# Mutating a minibinder against a Campylobacterota toxin-antitoxin protein

The target is a toxin-antitoxin system protein from Campylobacterota, or possibly one domain of it.

Target sequence: MIENDFDKWNEIKKRTQDKKITAYFREREIYWANIGKNIGYEQNGKGKDFMRPLLIFRKYNNKLFCGIPLSTTIREGSFFYNFNFLESKDSCALLVQAKTFDVKRLDRKIGTINKNDFEKLETKFKKLMKL

Starting binder: MSIKKKRILRIIELAEEGIKMLEKTGKVDEEFQDKLSDLQDAMILLFQNNPEDPIFKYFMGQMSREGATAEEYIALFKEIVEVMREMLKKA

Computed backbone of the complex, before any changes:
């Protein structure tokens, strides 16, 4: 029996692909989502289901969005934006790990970044991307 | 006042404001959707220590459905207010 995390994620990925009912999501919302087991320095999910909070940074349509993974480990520097949501949940947005995700990855909403922090995050992301 | 009572009252406030917005406009527009998102957050906060509560799961499921009409949201928000008022009496 193979216990490799890539194989475990592959089984979850197959079930995720078959999902028929998906959330109606909006920009600034934060979801618990499976981001899987990935490669090298790419961001992995945690636990047996490879989950991590995702910030909905840009909604392209009802299927696709640009998501930014969050960490509870606070870090400083141009790659990161630190904020708090739902009163007391300290979070670090991993700006360099932004990528396109499908709505099927979203499990449940866990909060919303406030508009002031979202605007600051957008500004920092824009600078990071030299736009 | 206790933090629990404050959280329940906040949910009632948001739901009642949402009802008034929908009665005025008849539209599930962006402004209402912001209110709905705030209500979801308030509900998450109230139930953060008991996320398996059937009340929490039911309301979050209803609030997250795609395509609900203004009338459906009004009915839902009235149900939320009623349940939250009952919970407030017991808190």
């Amino acid at each position: 029996m193979i216990e490799n995390d890539f194989d475990k994620w592959n089984e979850i990925k197959k079930r995720t692909q078959d999902k028929k009912i998906t959330a109606y999501f909006r920009e600034r919302e934060i979801y618990w989502a499976n981001i899987g087991k990935n490669i090298g320095y790419e961001q992995n999910g945690k636990g047996k289901d490879f989950m991590r909070p995702l910030l909905i940074f840009r909604k392209y349509n009802n299927k696709l969005f640009c998501g930014i993974p969050l960490s509870t480990t606070i870090r400083e520097g141009s790659f990161f934006y630190n904020f708090n949501f739902l009163e007391s949940k300290d979070s670090c947005a991993l700006l360099v790990q932004a990528k396109t995700f499908d709505v099927k990855r979203l499990d449940r909403k866990i909060g919303t970044i406030n508009k002031n922090d979202f605007e600051k995050l957008e500004t920092k992301f824009k600078k990071l991307m030299k736009l | 006042m206790s933090i629990k009572k404050k959280r329940i009252l906040r949910i009632i406030e948001l739901a009642e404001e949402g009802i008034k917005m929908l009665e005025k406009t008849g539209k599930v527009d962006e402004e209402f959707q912001d209110k709905l998102s705030d209500l979801q957050d308030a509900m998450i906060l109230l139930f953060q220590n008991n996320p398996e509560d059937p009340i929490f799961k039911y309301f979050m499921g209803q609030m997250s459905r795609e395509g609900a009409t203004a009338e459906e949201y009004i009915a839902l928000f009235k149900e939320i207010v009623e349940v939250m008022r009952e919970m407030l009496k017991k808190a």

All structures here were generated by a model, and the effects on binding were predicted from them rather than measured.

## Helix 1 and the middle of helix 2

The first variant carried R7F, replacing an arginine in the binder's helix 1 that formed a salt bridge with target E87. With this mutation, affinity was predicted to fall. The phenylalanine only grazed E87, and binder I44 lost its contact with target L86. An uncharged ring cannot pair with a glutamate, which probably explains the drop.

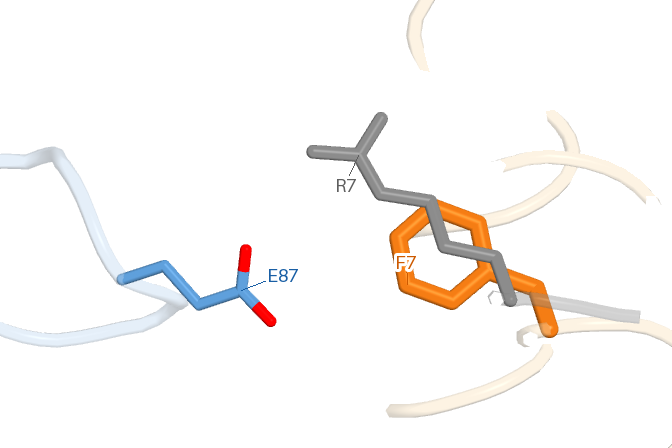
R7F beside target E87, with the old side chain in gray, the new one in orange and the target's residues in blue. Throughout, dashed lines are the polar contacts of just the one model drawn; the text goes by what most predictions agree on, which may be fewer bonds.

D41Y changed an aspartate in helix 2 that formed a salt bridge with target K109, hydrogen-bonded to T112 and rested against L86 and G111. It was a large predicted loss for binding. The model could no longer place the binder reliably. Tyrosine removes the charge and adds considerable bulk, and either could have upset such a closely fitted site.

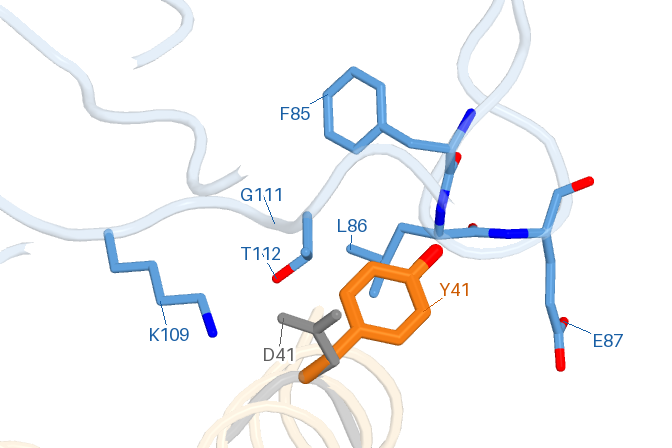
D41Y, laid onto the earlier design's pose, with target F85, L86, E87, K109, G111 and T112.

L36F+D41N changed the same aspartate along with a binder leucine that brushed target R26. Carrying both, the binder was expected to bind far worse than the starting design. No trustworthy complex emerged. Asparagine is about the size of aspartate, so the missing charge was a suspect, but the larger ring at position 36 could also have interfered.

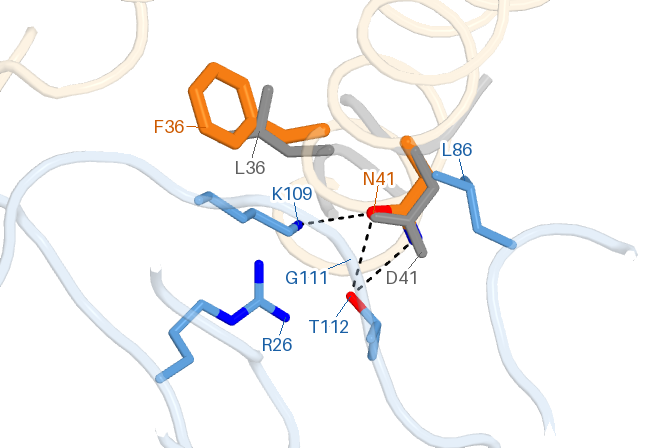
L36F+D41N with target R26, L86, K109, G111 and T112.

R7Y+D41L replaced the binder's salt-bridge partners for target E87 and K109. Computed affinity fell sharply, and the binder's position became uncertain. Neither new side chain is charged, and leucine cannot hydrogen-bond to target T112. Those losses plausibly mattered, though their shares could not be separated.

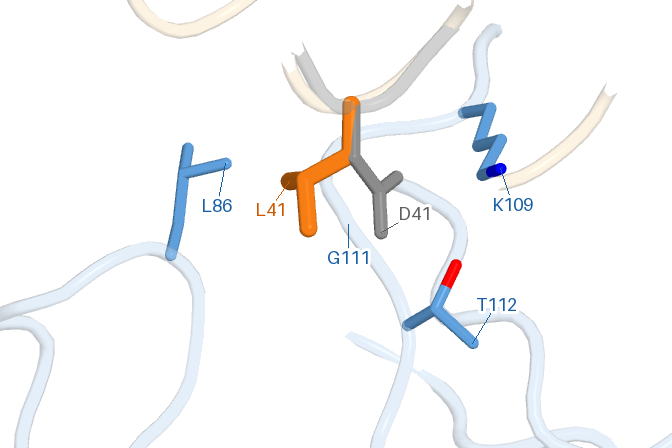
D41L, laid onto the earlier design's pose, with target L86, K109, G111 and T112.

Q33A+I44M altered two positions along helix 2. Q33 had leaned on target R26, while I44 sat against target L86, K109 and I110. The pair was a large loss for predicted binding, leaving no dependable structure to inspect. Alanine may have offered R26 too little surface, or flexible methionine may have fitted less well than branched isoleucine.

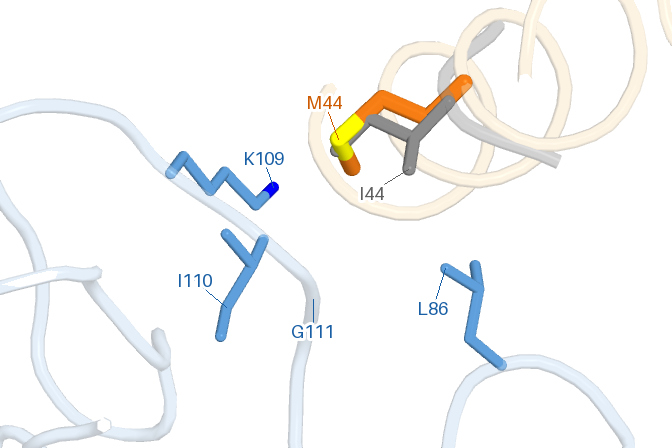
I44M with target L86, K109, I110 and G111.

## Helix 3 and the following loop

F56Y+R65Q changed a binder residue in helix 3 and another in the loop after it, neither in consistent contact with the target. This variant was predicted to bind much like the starting design, which was retained. Y56 remained out of contact and Q65 only skimmed target Y24, so the mutations apparently had little to disturb or add.

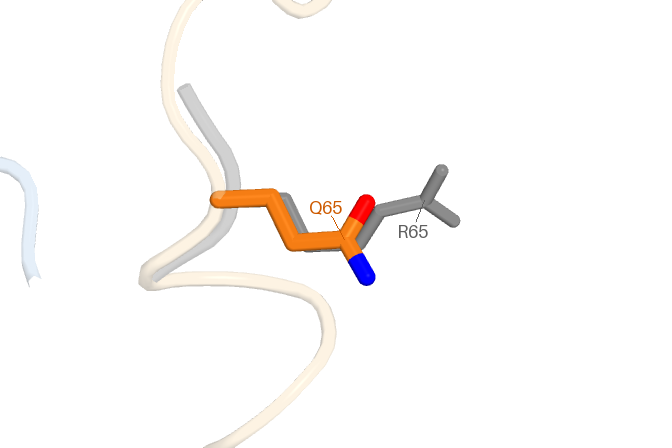
R65Q, with no target residue close enough to be drawn.

## Along helix 2

Q40V replaced a binder glutamine that both lay against target K109 and hydrogen-bonded to it. With valine there, affinity was expected to drop steeply. The model found no convincing arrangement of the complex. Valine is shorter, has no polar group and is less comfortable in a helix, so it probably could not reproduce the glutamine's hold on K109.

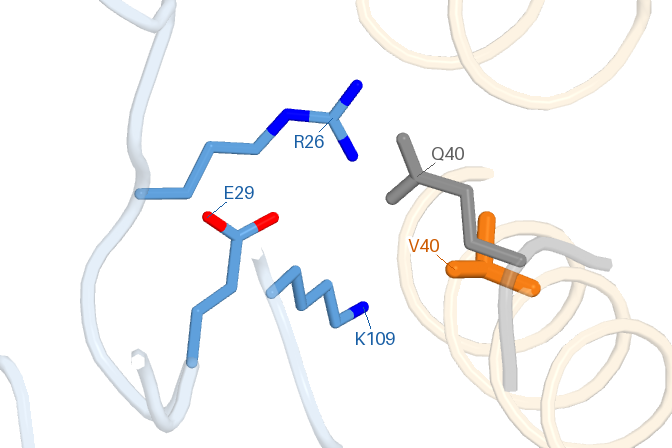
Q40V with target R26, E29 and K109.

I44E+E66L changed the isoleucine beside target L86, K109 and I110, plus a loop glutamate that touched target Y24 and hydrogen-bonded to N62. Together they were a large predicted loss, and the docking was too uncertain to interpret. Putting a charge against leucine and isoleucine is a plausible cause, although this variant did not isolate it.

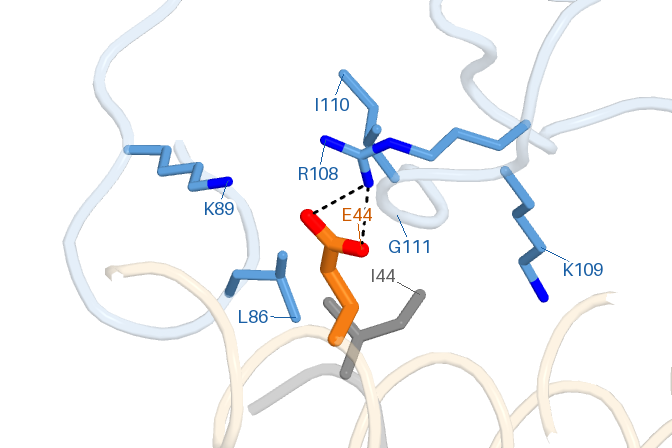
I44E with target L86, K89, R108, K109, I110 and G111.

Q33F replaced the binder glutamine resting on target R26. Carrying it, the binder was predicted to bind better than the starting design, making this the best design so far. The phenylalanine contacted both Y24 and R26 of the target, and binder E30 gained a salt bridge with R26. A broad aromatic face suits both tyrosine and arginine neighbours, and it may have helped position R26 for the new pairing.

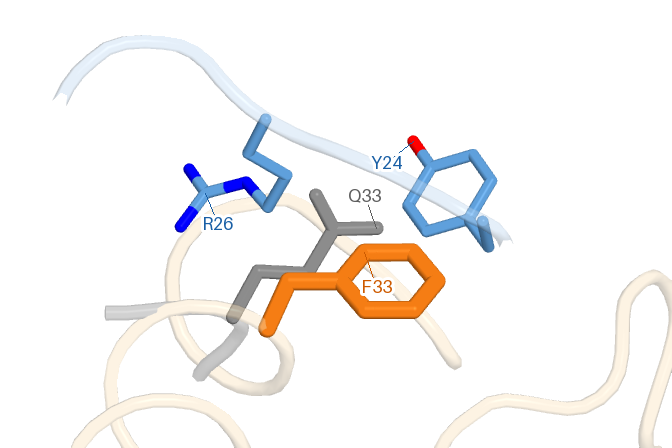
Q33F with target Y24 and R26.

## Around target T22, Y24 and R26

On the Q33F background, F33I+E66V replaced the ring against target Y24 and R26, along with the loop glutamate, which now only grazed target Y24 and N62. Predicted affinity fell. I33 still reached Y24 and R26, and V66 settled against Y24, so the contacts offered no clear explanation. Isoleucine may be a poorer match than a flat ring, but the valine could equally have been responsible.

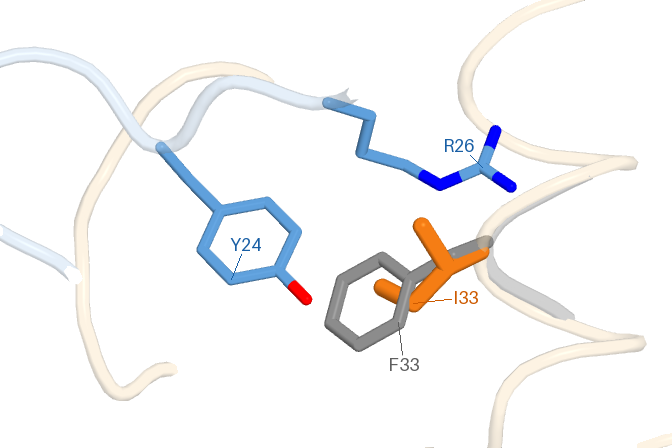
F33I with target Y24 and R26.

S64A changed a serine in the binder's helix 3 whose backbone hydrogen-bonded to the backbone of target Y24. It was binding-neutral in the prediction and was not kept. Alanine made the same bond, suggesting that the serine's hydroxyl contributed little.

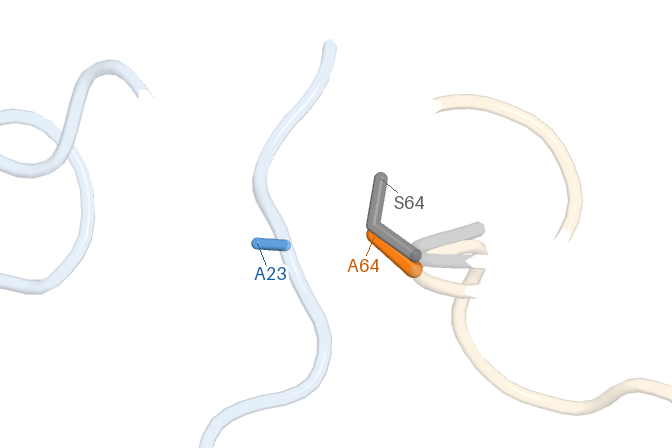
S64A beside target A23.

E66L+L76V replaced the glutamate loosely touching target Y24 and N62, and a helix 4 leucine with no lasting target contact. The variant was expected to bind better than Q33F alone, and it became the best design so far.

L66 nestled against target T22 and Y24 and formed a main-chain hydrogen bond with T22, while V76 stayed out of contact. Leucine could plausibly cover the threonine's methyl group and the tyrosine's ring without burying a charge, though an indirect effect of L76V remained possible. The result also pointed toward I44E as the likelier problem in the earlier I44E+E66L variant.

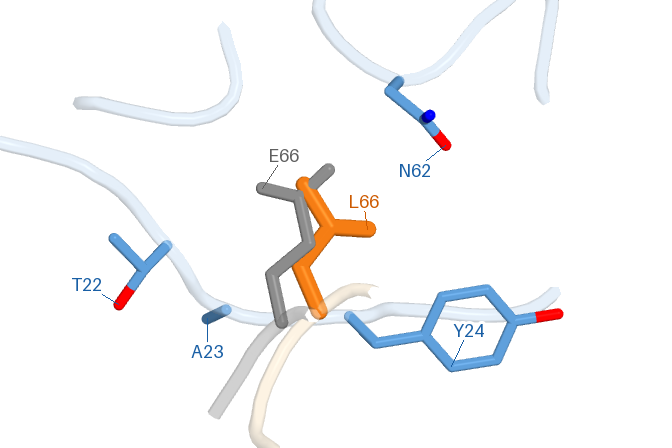
E66L with target T22, A23, Y24 and N62.

S64F+R65L changed the serine bonded to target Y24's backbone and the next binder residue, an arginine brushing target T22 and Y24. With these mutations, modelled affinity fell a long way.

F64 kept the backbone bond and pressed against target T22, A23 and Y31, while L65 only skimmed Y24. Binder S37 gained a hydrogen bond to target E29. However, backbone hydrogen bonds disappeared between binder F33 and target R26, and between binder L66 and target T22. The bulky ring may have wedged nearby contacts apart, although R65L could have contributed.

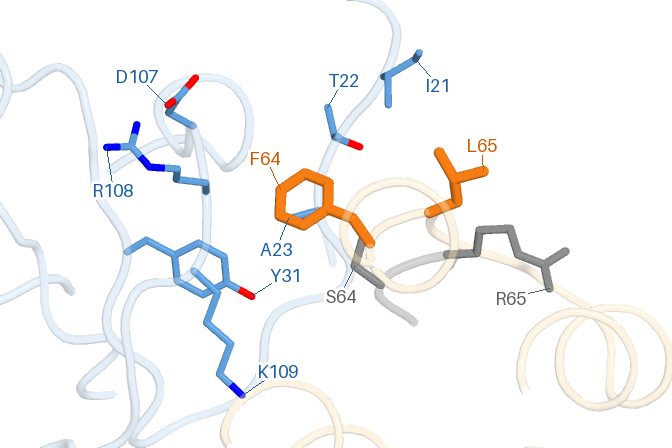
S64F+R65L with target I21, T22, A23, Y31, D107, R108 and K109.

F33Y added a hydroxyl to a binder residue that lay against target Y24 and R26 and by now shared a backbone hydrogen bond with R26. The mutation was predicted to be neutral, so phenylalanine stayed. Tyrosine preserved those interactions, although binder L66 no longer rested on target T22. The shared aromatic ring seemed to matter more than the hydroxyl.

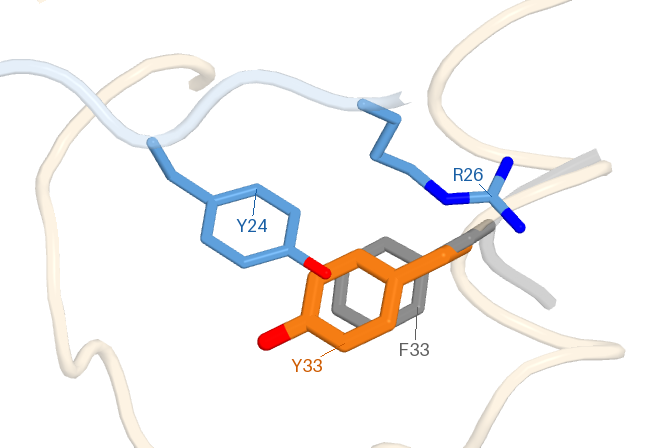
F33Y with target Y24 and R26.

## Outside the contact surface

N50D+F56H changed a loop asparagine and a helix 3 phenylalanine in the binder, neither of which consistently reached the target. Carrying both, the binder was predicted to bind better than the best design so far, and it took that place. Neither new residue made a lasting target contact, so the contacts did not explain the gain. A change in the binder's overall charge or local shape is possible.

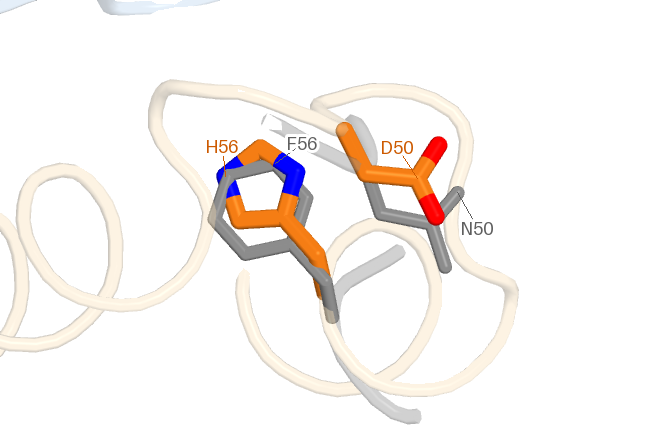
N50D+F56H, with no target residue close enough to be drawn.

## The side facing target E87 and K109

R7K+D41H replaced the arginine paired with target E87 and the aspartate that still engaged target K109, G111 and T112. Affinity was expected to fall sharply.

K7 had no consistent partner despite its positive charge, and H41 merely grazed target L86. Binder S37 lost its backbone hydrogen bond with target K109, and binder I44 lost contact with that lysine. New contacts joined binder E52, M60 and R65 to target R108, K109 and I21, respectively. The interface appeared to have shifted, with the additions failing to make up for the original salt bridges.

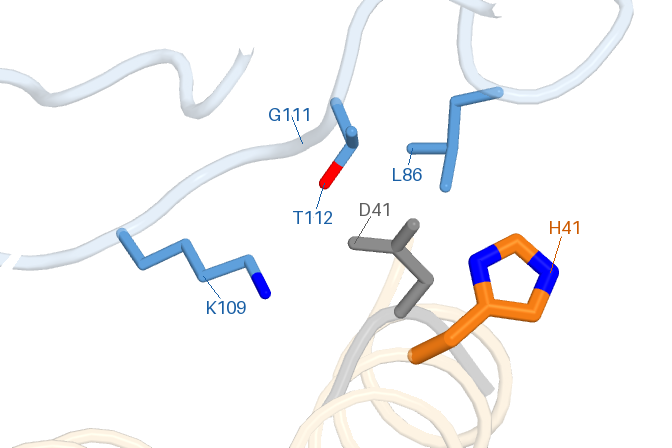
D41H with target L86, K109, G111 and T112.

D41N+L45Y changed the same aspartate and a binder leucine lying against target L86 and E87. This was a large predicted loss for binding. N41 hydrogen-bonded to target K109 and T112, but the salt bridge was gone, as was binder S37's backbone bond with K109. Y45 touched and hydrogen-bonded to target E87 but left L86, and binder E52 paired with target R108. The new polar contacts seemingly could not replace what was lost.

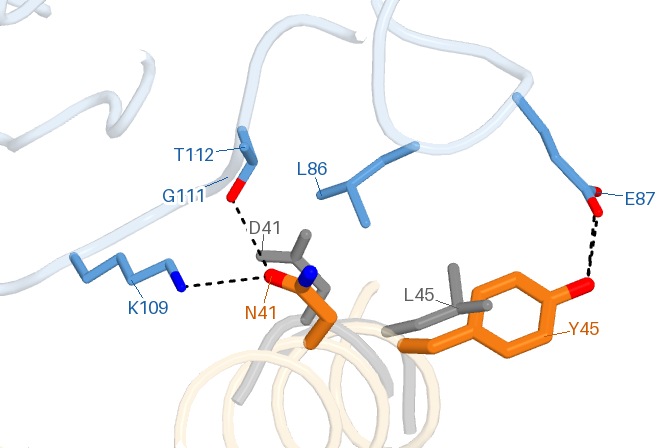
D41N+L45Y with target L86, E87, K109, G111 and T112.

D41N alone swapped the carboxylate beside target K109, G111 and T112 for a neutral amide. Carrying it, the binder was computed to bind far worse than the best design so far. Asparagine kept the hydrogen bond to T112 but lost the K109 salt bridge and the G111 contact, and binder S37 again lost its backbone bond with K109. With size almost unchanged, the negative charge was the likely requirement, consistent with every other replacement tried here.

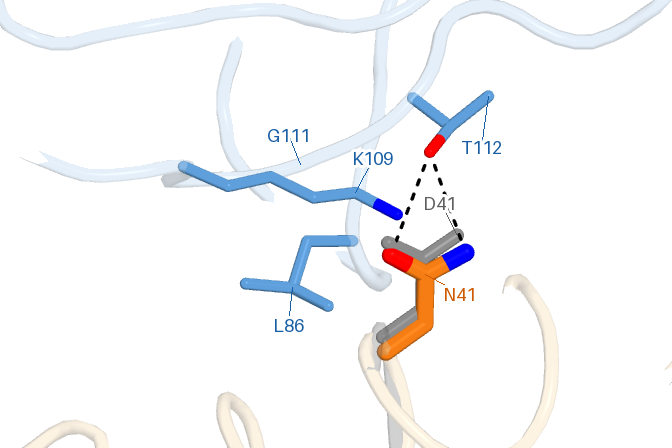
D41N with target L86, K109, G111 and T112.

## The complete interface

The best design overall carried Q33F+N50D+F56H+E66L+L76V. It was predicted to bind far better than the starting design, with a confidently modelled interface.

Final binder: MSIKKKRILRIIELAEEGIKMLEKTGKVDEEFFDKLSDLQDAMILLFQNDPEDPIHKYFMGQMSRLGATAEEYIAVFKEIVEVMREMLKKA

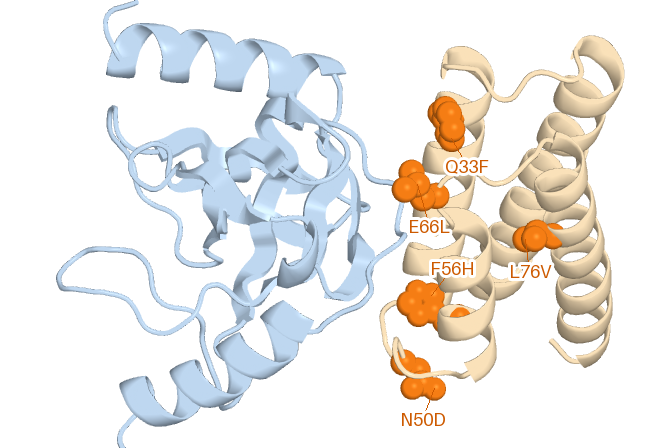
The final complex, with the target in pale blue, the binder in pale orange and the side chains that differ from the start as orange spheres.

## What this target wants from a binder

The predictions favor a helix that surrounds target K109. Binder D41 supplied the negative charge, S37 and Q40 made hydrogen bonds, and I44 and L45 provided hydrophobic cover around neighbouring target L86. Every variant lacking aspartate at 41 fared far worse, as did valine at 40. Keeping isoleucine at 44 looks prudent, although its replacements were only tried alongside other mutations.

At target Y24 and R26, the predictions favor an aromatic ring at binder position 33, either phenylalanine or tyrosine. Binder E30 and D34 paired with R26 in the final model. Nearby, a small residue at 64 and leucine at 66 suited the target's T22 to Y24 stretch, where both made backbone hydrogen bonds. Arginine remained the preferred residue at binder position 7, opposite target E87. D50, H56 and V76 came with predicted gains, but their individual roles were unresolved.

The changes to avoid, on these predictions, are removing the charges at 7 and 41, losing the polar reach of Q40, and probably putting a charge at 44 or a bulky ring at 64. Several variants gained contacts and still lost predicted affinity, so additions are best judged alongside the salt bridges and backbone bonds they displace.